Scientist: Which surface of the target does the binder cover? The target is a DUF4325 domain-containing protein from Bacteroidaceae, with this sequence: MNEMIKLYDLFGTEIRSRSNADVLREKILDCNISIIDLSQITFISRSFADELCNLSESENIKIYNAKGIVKNMLSIVSESRKNKRIRKTDNAEMKEFSDFKSLSNFLSTIS

The starting design is a 65-residue minibinder: QFFFDQFFEDFDEFDEDDFDFFLKFLKFLKKYIRENGFSEEEQEEFLRKVFKKYNKFMRRLKRRQ

Predicted complex (target, then binder):
């Protein structure tokens, strides 16, 4: 059964804590949810986004309608989960900067 | 400045496994702030917060070597 849950109905427009993922997991299991709808969500924390990725993988859930900050948070979290650690040979790139212009230029080089 | 604080809510939990996420997220935020109607003063304040957080994170990672 392809039941959908709209997170706005559970949590409102902003979802911040990892504990909200526990509430969502219970709902998914109780109602056999296979689709999560992110319409009307304007912000999710990194911790919640990480738990969404965990849920999607473990329960084979599809996530729809992420936009703006939410879409970018999920995309970046998902990509970073594939590249989880700092490579030791790249320690030269783990430097402090003396001013924000130097930092800003560095950030522009990241792919 | 309430709006910017939400982006760093999880910051104290970040470790070396979060380095890639942190850099990519800062790049995204810089673009977002530039493109979404923030004044020059607001953008400068954001960049100062990013600068402090970035250096704090680098010091945290170096202490763990």
């Amino acid at each position: 059964m392809n039941e959908m849950i709209k997170l706005y109905d559970l949590f409102g427009t902003e979802i911040r804590s990892r504990s909200n993922a526990d509430v969502l997991r219970e709902k998914i299991l109780d109602c056999n949810i296979s689709i999560i709808d992110l319409s009307q969500i304007t912000f999710i924390s990194r911790s919640f986004a990480d738990e969404l990725c965990n849920l999607s993988e473990s329960e084979n859930i599809k996530i729809y309608n992420a936009k703006g900050i939410v879409k970018n948070m999920l995309s970046i979290v998902s990509e970073s989960r594939k590249n989880k650690r700092i490579r030791k040979t790249d320690n030269a790139e783990m430097k402090e900067f003396s001013d924000f212009k130097s930092l800003s230029n560095f950030l522009s080089t990241i792919s | 400045q309430f709006f910017f604080d939400q982006f760093f809510e999880d910051f104290d939990e970040f470790d070396e496994d979060d380095f890639d996420f942190f850099l990519k997220f800062l790049k995204f935020l810089k673009k977002y702030i530039r493109e979404n109607g923030f004044s020059e003063e607001e953008q400068e304040e954001f960049l100062r917060k990013v600068f402090k957080k970035y250096n704090k994170f680098m010091r945290r990672l170096k202490r763990r070597q």

Colleague: It covers a hydrophobic patch around target F43, I69, M73 and I76, bordered by R16 and R46, and a stretch from M94 to I110. All structures and effects here come from a computer prediction of the interface, with nothing measured in a lab.

Scientist: I'm thinking about F14V with K27E for the binder. Worth it?

Colleague: Probably not; binding is predicted to fall sharply. Binder F14, in a loop, rests against target R46, while K27, in helix 2, touches target I110 and hydrogen-bonds to its backbone. The mutant cannot be placed reliably, and neither swap can be blamed alone. The starting sequence remains the working design.

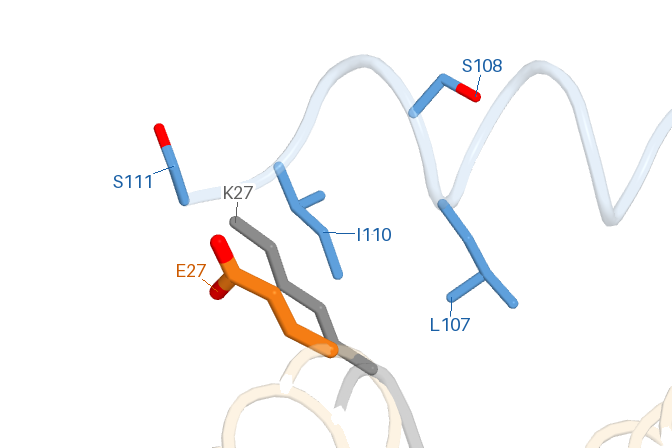
Binder swap K27E, with the old side chain gray, the new one orange, and target L107, S108, I110 and S111 blue. In every panel, a dashed line is a polar contact in that particular model; the description keeps to bonds found in a majority of the models.

Scientist: Suppose someone swaps in D20T. Would that be an upgrade for binding?

Colleague: No, a predicted downgrade. Binder D20, in helix 2, hydrogen-bonds to target S80. Threonine may replace that bond poorly, and its branching is less suited to a helix, but the mutant's position is too uncertain to tell.

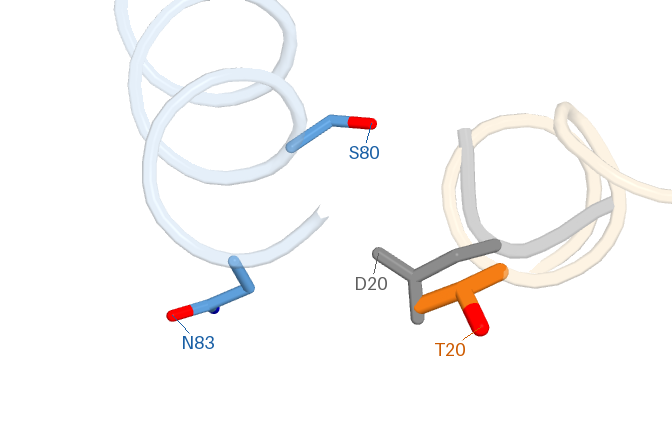
Binder swap D20T beside target S80 and N83.

Scientist: Does F21H with L61F improve binding to the target?

Colleague: No, it makes predicted binding far worse. Binder F21, in helix 2, nestles among target R46, M73, I76 and V77, and L61, in helix 3, meets target M94. No dependable arrangement emerges for the mutant. Polar histidine could suit that largely greasy pocket badly, though the swaps aren't separated.

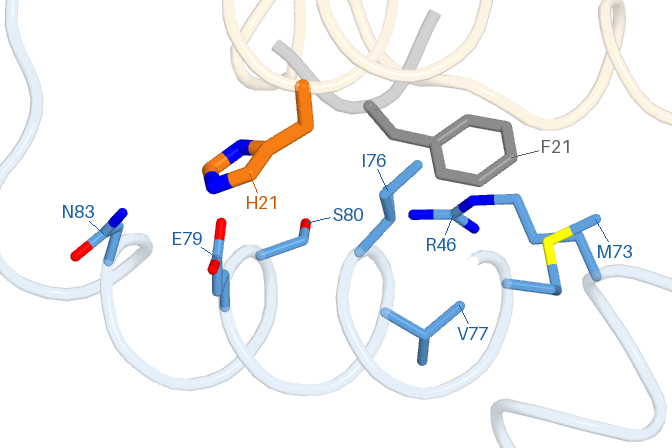
Binder swap F21H among target R46, M73, I76, V77 and S80.

Scientist: How would you characterise the impact of F7Y on the bound state?

Colleague: The modelled bound state is stabilised, and this mutant becomes the working design. Binder F7, in helix 1, lies against target F43 and I69. Tyrosine keeps those partners and reaches M73, while binder F3 picks up target I69. The new hydroxyl shows no hydrogen bond, so better packing is the likelier explanation.

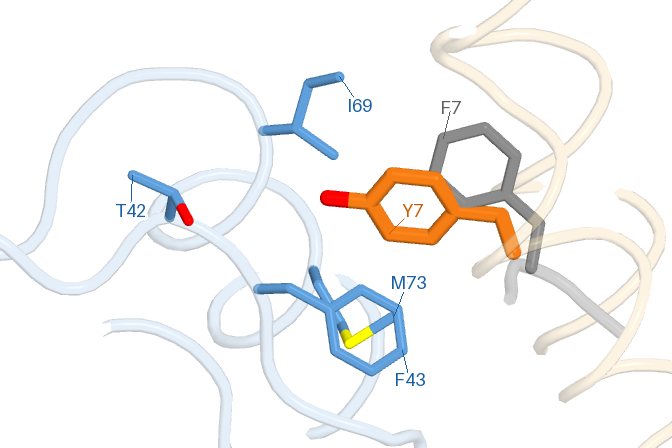
Binder swap F7Y with target F43, I69 and M73.

Scientist: Is K27Y worth making?

Colleague: Probably not; a large drop in binding is predicted. Binder K27 lies along target L107 and I110 and hydrogen-bonds to the I110 backbone. With tyrosine there is no trustworthy placement. Perhaps a rigid ring cannot reproduce the way lysine's flexible chain packs while its tip reaches a backbone oxygen.

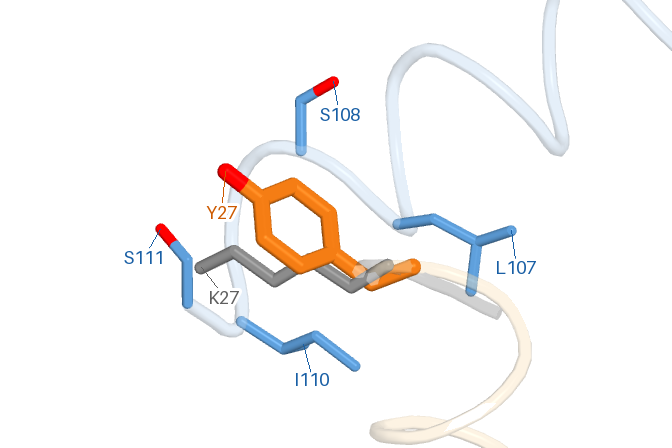
Binder swap K27Y near target L107, I110 and S111.

Scientist: Suppose Q6M and K27L go in together. An upgrade?

Colleague: No, a downgrade in expected binding. In helix 1, binder Q6 hydrogen-bonds to target E14 and touches R16 and F43; methionine only rests against E14 and F43. Binder L27 meets target S111, giving up L107 and I110. Each swap removes a hydrogen bond, so either could be responsible.

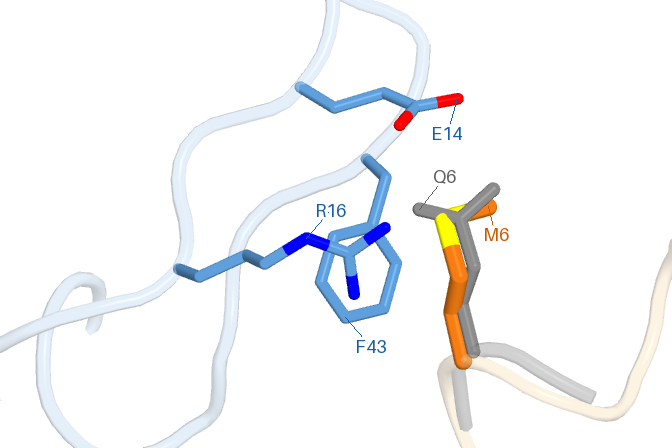
Binder swap Q6M with target E14, R16 and F43.

Scientist: Does Y54Q improve binding?

Colleague: No, computed binding is much worse. Binder Y54, in helix 3, presses against target F97 and L103 and hydrogen-bonds to the K95 backbone. Glutamine can form hydrogen bonds too, but lacks the ring's reach and broad face. That is only a plausible reason, since the mutant's contacts can't be read reliably.

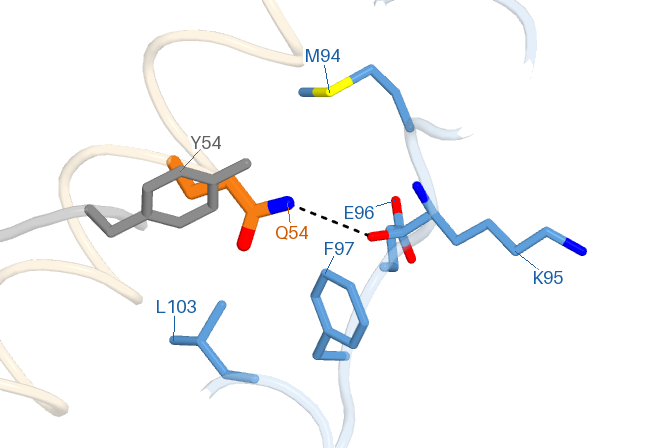
Binder swap Y54Q beside target K95, F97 and L103.

Scientist: What does K24M do to the bound state?

Colleague: It is strongly destabilised in the prediction. Binder K24, in helix 2, touches target I76. Methionine touches both I76 and E79, but binder D20 loses its hydrogen bond to target S80, and binder F25 and L29 leave target I69. Removing a positive charge near acidic E79 may unsettle the helix's position.

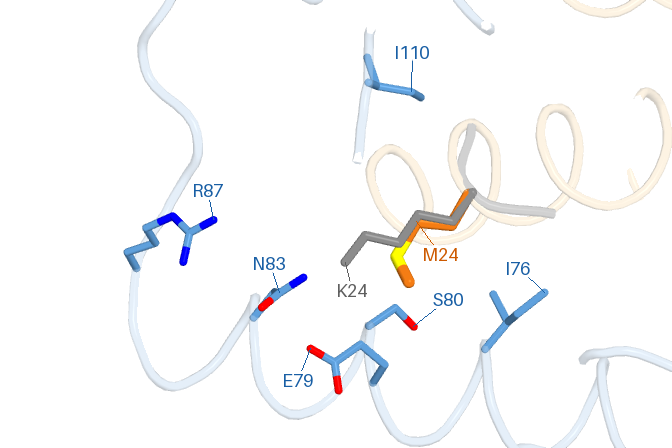
Binder swap K24M near target I76, E79 and S80.

Scientist: I'm considering F25M. Worth it?

Colleague: Probably, yes. A gain in binding is predicted, and the swap joins F7Y in the working design. Binder F25, in helix 2, contacts target I69, M73 and I76; methionine keeps only M73 and I76. A flexible chain may fit more comfortably there, although the contacts alone don't explain the gain.

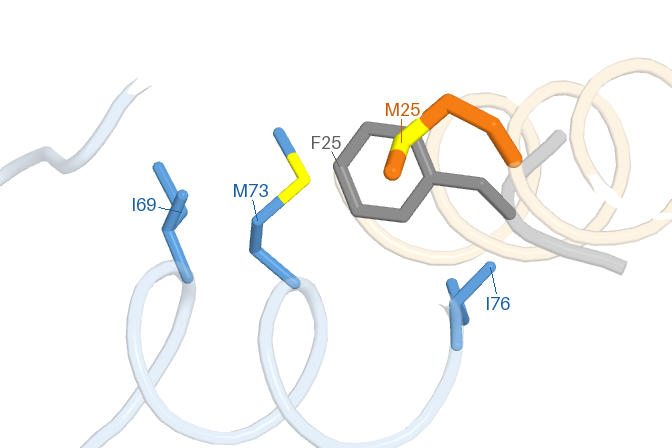
Binder swap F25M against target I69, M73 and I76.

Scientist: Suppose someone adds I33F and F51L. Would that be an upgrade?

Colleague: Yes, a predicted upgrade, and both enter the working design. Binder position 33, in helix 2, has no lasting target contact before or after. In helix 3, binder L51 keeps phenylalanine's contacts with target F97, D99, F100 and L103 but drops S98, while binder N55 and R59 settle against target E96. Leucine may seat that helix better, or F33 may help the binder's fold; the credit can't be assigned.

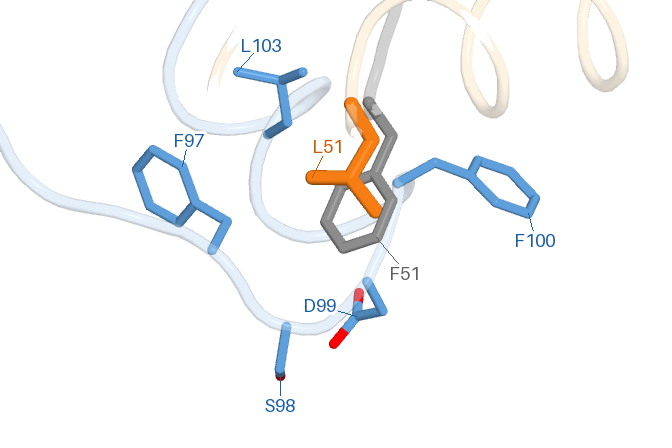
Binder swap F51L among target F97, S98, D99, F100 and L103.

Scientist: Does L47E improve binding to the target?

Colleague: No, it is expected to weaken binding greatly. Binder L47, in helix 3, sits against target F100 and S104, and glutamate retains only F100. Pressing a negative charge against an aromatic ring probably costs it water without offering a polar partner in return.

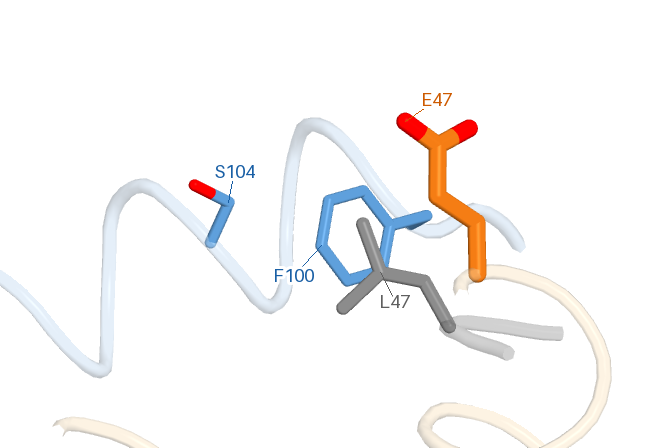
Binder swap L47E beside target F100 and S104.

Scientist: How would you characterise the impact of K62R?

Colleague: The modelled bound state is essentially unaltered, so the working design keeps lysine. Near the end of binder helix 3, either residue forms a salt bridge with target E96 and a hydrogen bond to the M94 backbone. Packing shifts from M94 to E96, but either positive side chain seems adequate.

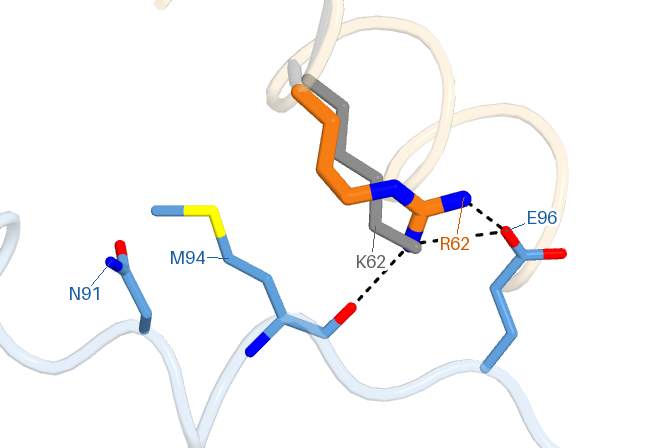
Binder swap K62R with target N91, M94 and E96.

Scientist: Would D10E be worth it?

Colleague: Probably not; binding is predicted to fall steeply. In the working design, binder loop residue D10 has no persistent target contact. Glutamate reaches target S45 and the R46 backbone, but the hydrogen bonds from binder Q6 to target R16 and binder E9 to target S47 disappear. The longer chain may gain its contacts at its neighbours' expense.

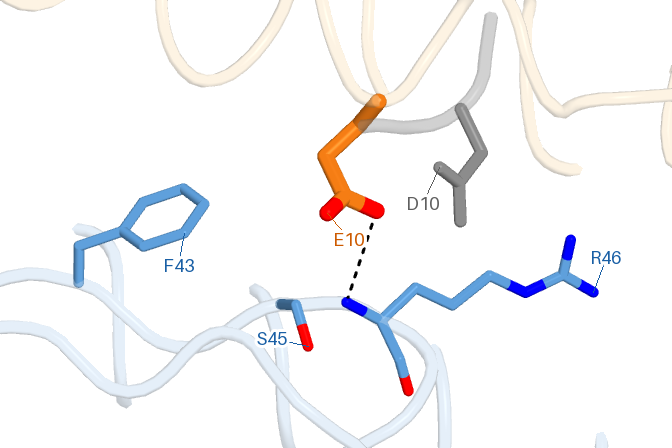
Binder swap D10E near target F43, S45 and R46, with the old binder overlaid on the new pose.

Scientist: Say someone swaps in F19Y. Is that an upgrade?

Colleague: No, a computed downgrade. Binder F19, in helix 2, leans on target E93, whereas tyrosine hydrogen-bonds to that residue's backbone. Contacts shift elsewhere too: binder Y7 gains target N72 and M73 but leaves F43, and binder Q6 and E9 lose their hydrogen bonds. The new bond may favor a poorer overall fit.

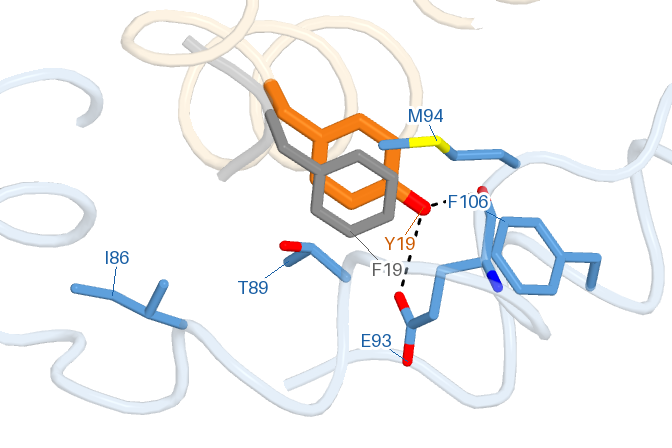
Binder swap F19Y near target E93, M94 and F106.

Scientist: Does Q6P improve binding?

Colleague: No, it makes modelled binding far worse. Binder Q6 now hydrogen-bonds to target R16 and touches F43. Proline touches both but loses the bond. It also lacks the backbone amide hydrogen that helices rely on, so it may distort helix 1.

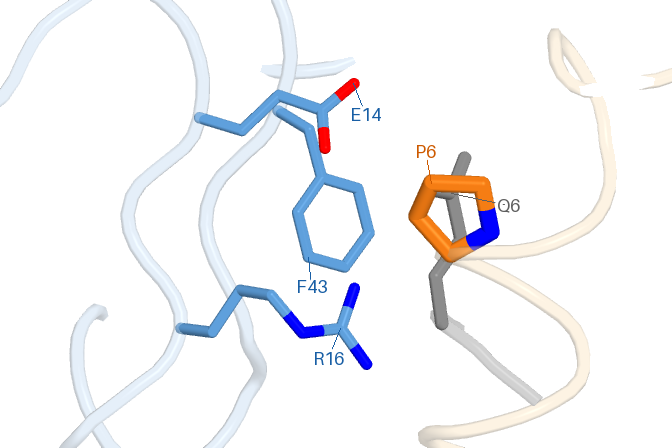
Binder swap Q6P beside target E14, R16 and F43.

Scientist: How does L61I affect the bound state?

Colleague: It is predicted to be about as stable as before, and leucine stays. Either side chain at binder position 61 rests on target M94, suggesting that this contact tolerates a change in branching.

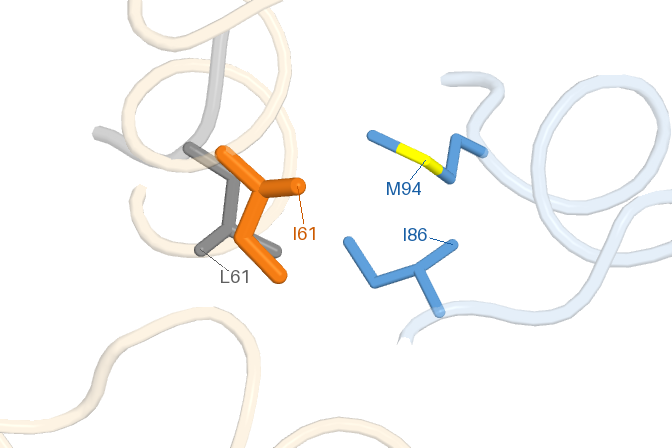
Binder swap L61I with target I86 and M94.

Scientist: I'm thinking about K30L. Worth it?

Colleague: Not for binding; no real change is expected, so it isn't carried forward. Binder K30, in helix 2, hydrogen-bonds to target S104 and S108. Leucine gives up those bonds and meets L107 instead, so hydrophobic contact may roughly compensate.

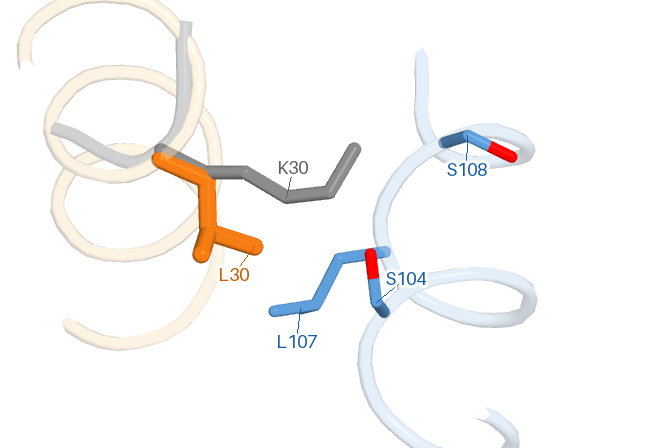
Binder swap K30L near target S104, L107 and S108.

Scientist: Suppose V50A goes in. Would that be an upgrade?

Colleague: No, a large predicted downgrade. Binder V50, in helix 3, only grazes target L103, as does alanine, so direct contact doesn't explain it. Distant contacts rearrange, with binder M25 leaving target M73, for example. Valine may help hold the binder's own helices in position.

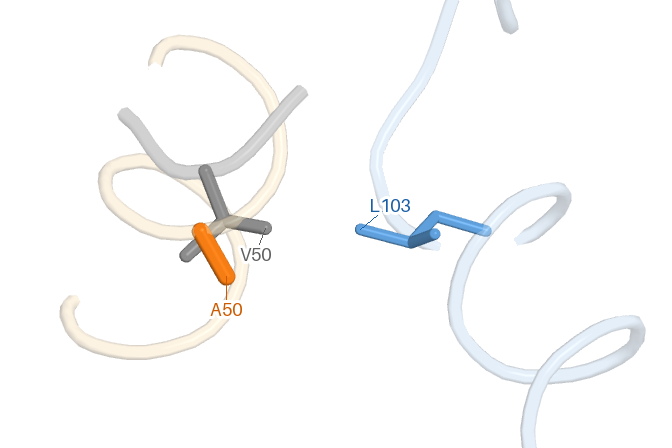
Binder swap V50A beside target L103.

Scientist: Which design comes out best overall?

Colleague: The one carrying F7Y, F25M, I33F and F51L. It is predicted to bind far better than the start, and its interface is modelled with confidence. Its sequence is: QFFFDQYFEDFDEFDEDDFDFFLKMLKFLKKYFRENGFSEEEQEEFLRKVLKKYNKFMRRLKRRQ

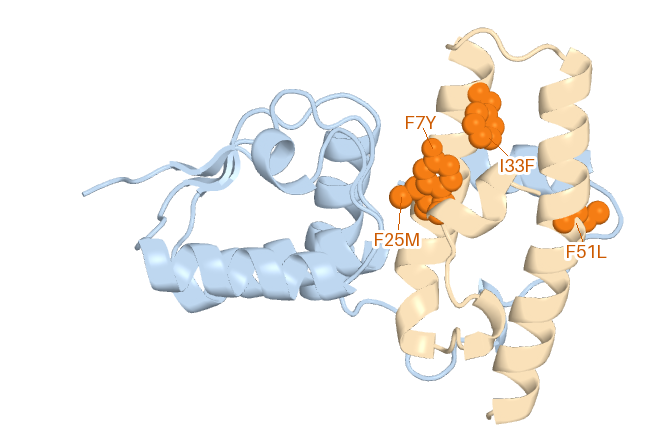
The whole final complex, with the target pale blue, the binder pale orange, and the side chains from F7Y, F25M, I33F and F51L as orange spheres.

Scientist: So what does this target want from a binder?

Colleague: The predictions favor well-fitted hydrophobic side chains on both surfaces. Binder Y7, F21, M25 and F28 cover the patch around target F43, I69, M73 and I76, with tyrosine preferred to phenylalanine at 7 and methionine at 25. Binder L47, L51 and aromatic Y54 cover target F97, F100 and L103, possibly supported by V50.

Around these, they favor keeping the binder's polar partners: Q6 for target R16, D20 for target S80, K24 for target E79 and K27 for the target's I110 backbone. Binder position 62 accepts lysine or arginine, 61 leucine or isoleucine, and 30 lysine or leucine.

They argue against a negative charge at binder position 47, proline at 6, smaller side chains at 50 or 54, and hydrophobic replacements for the lysines at 24 and 27. They also disfavor glutamate at 10 and tyrosine at 19, where a new hydrogen bond comes with the loss of others across the interface.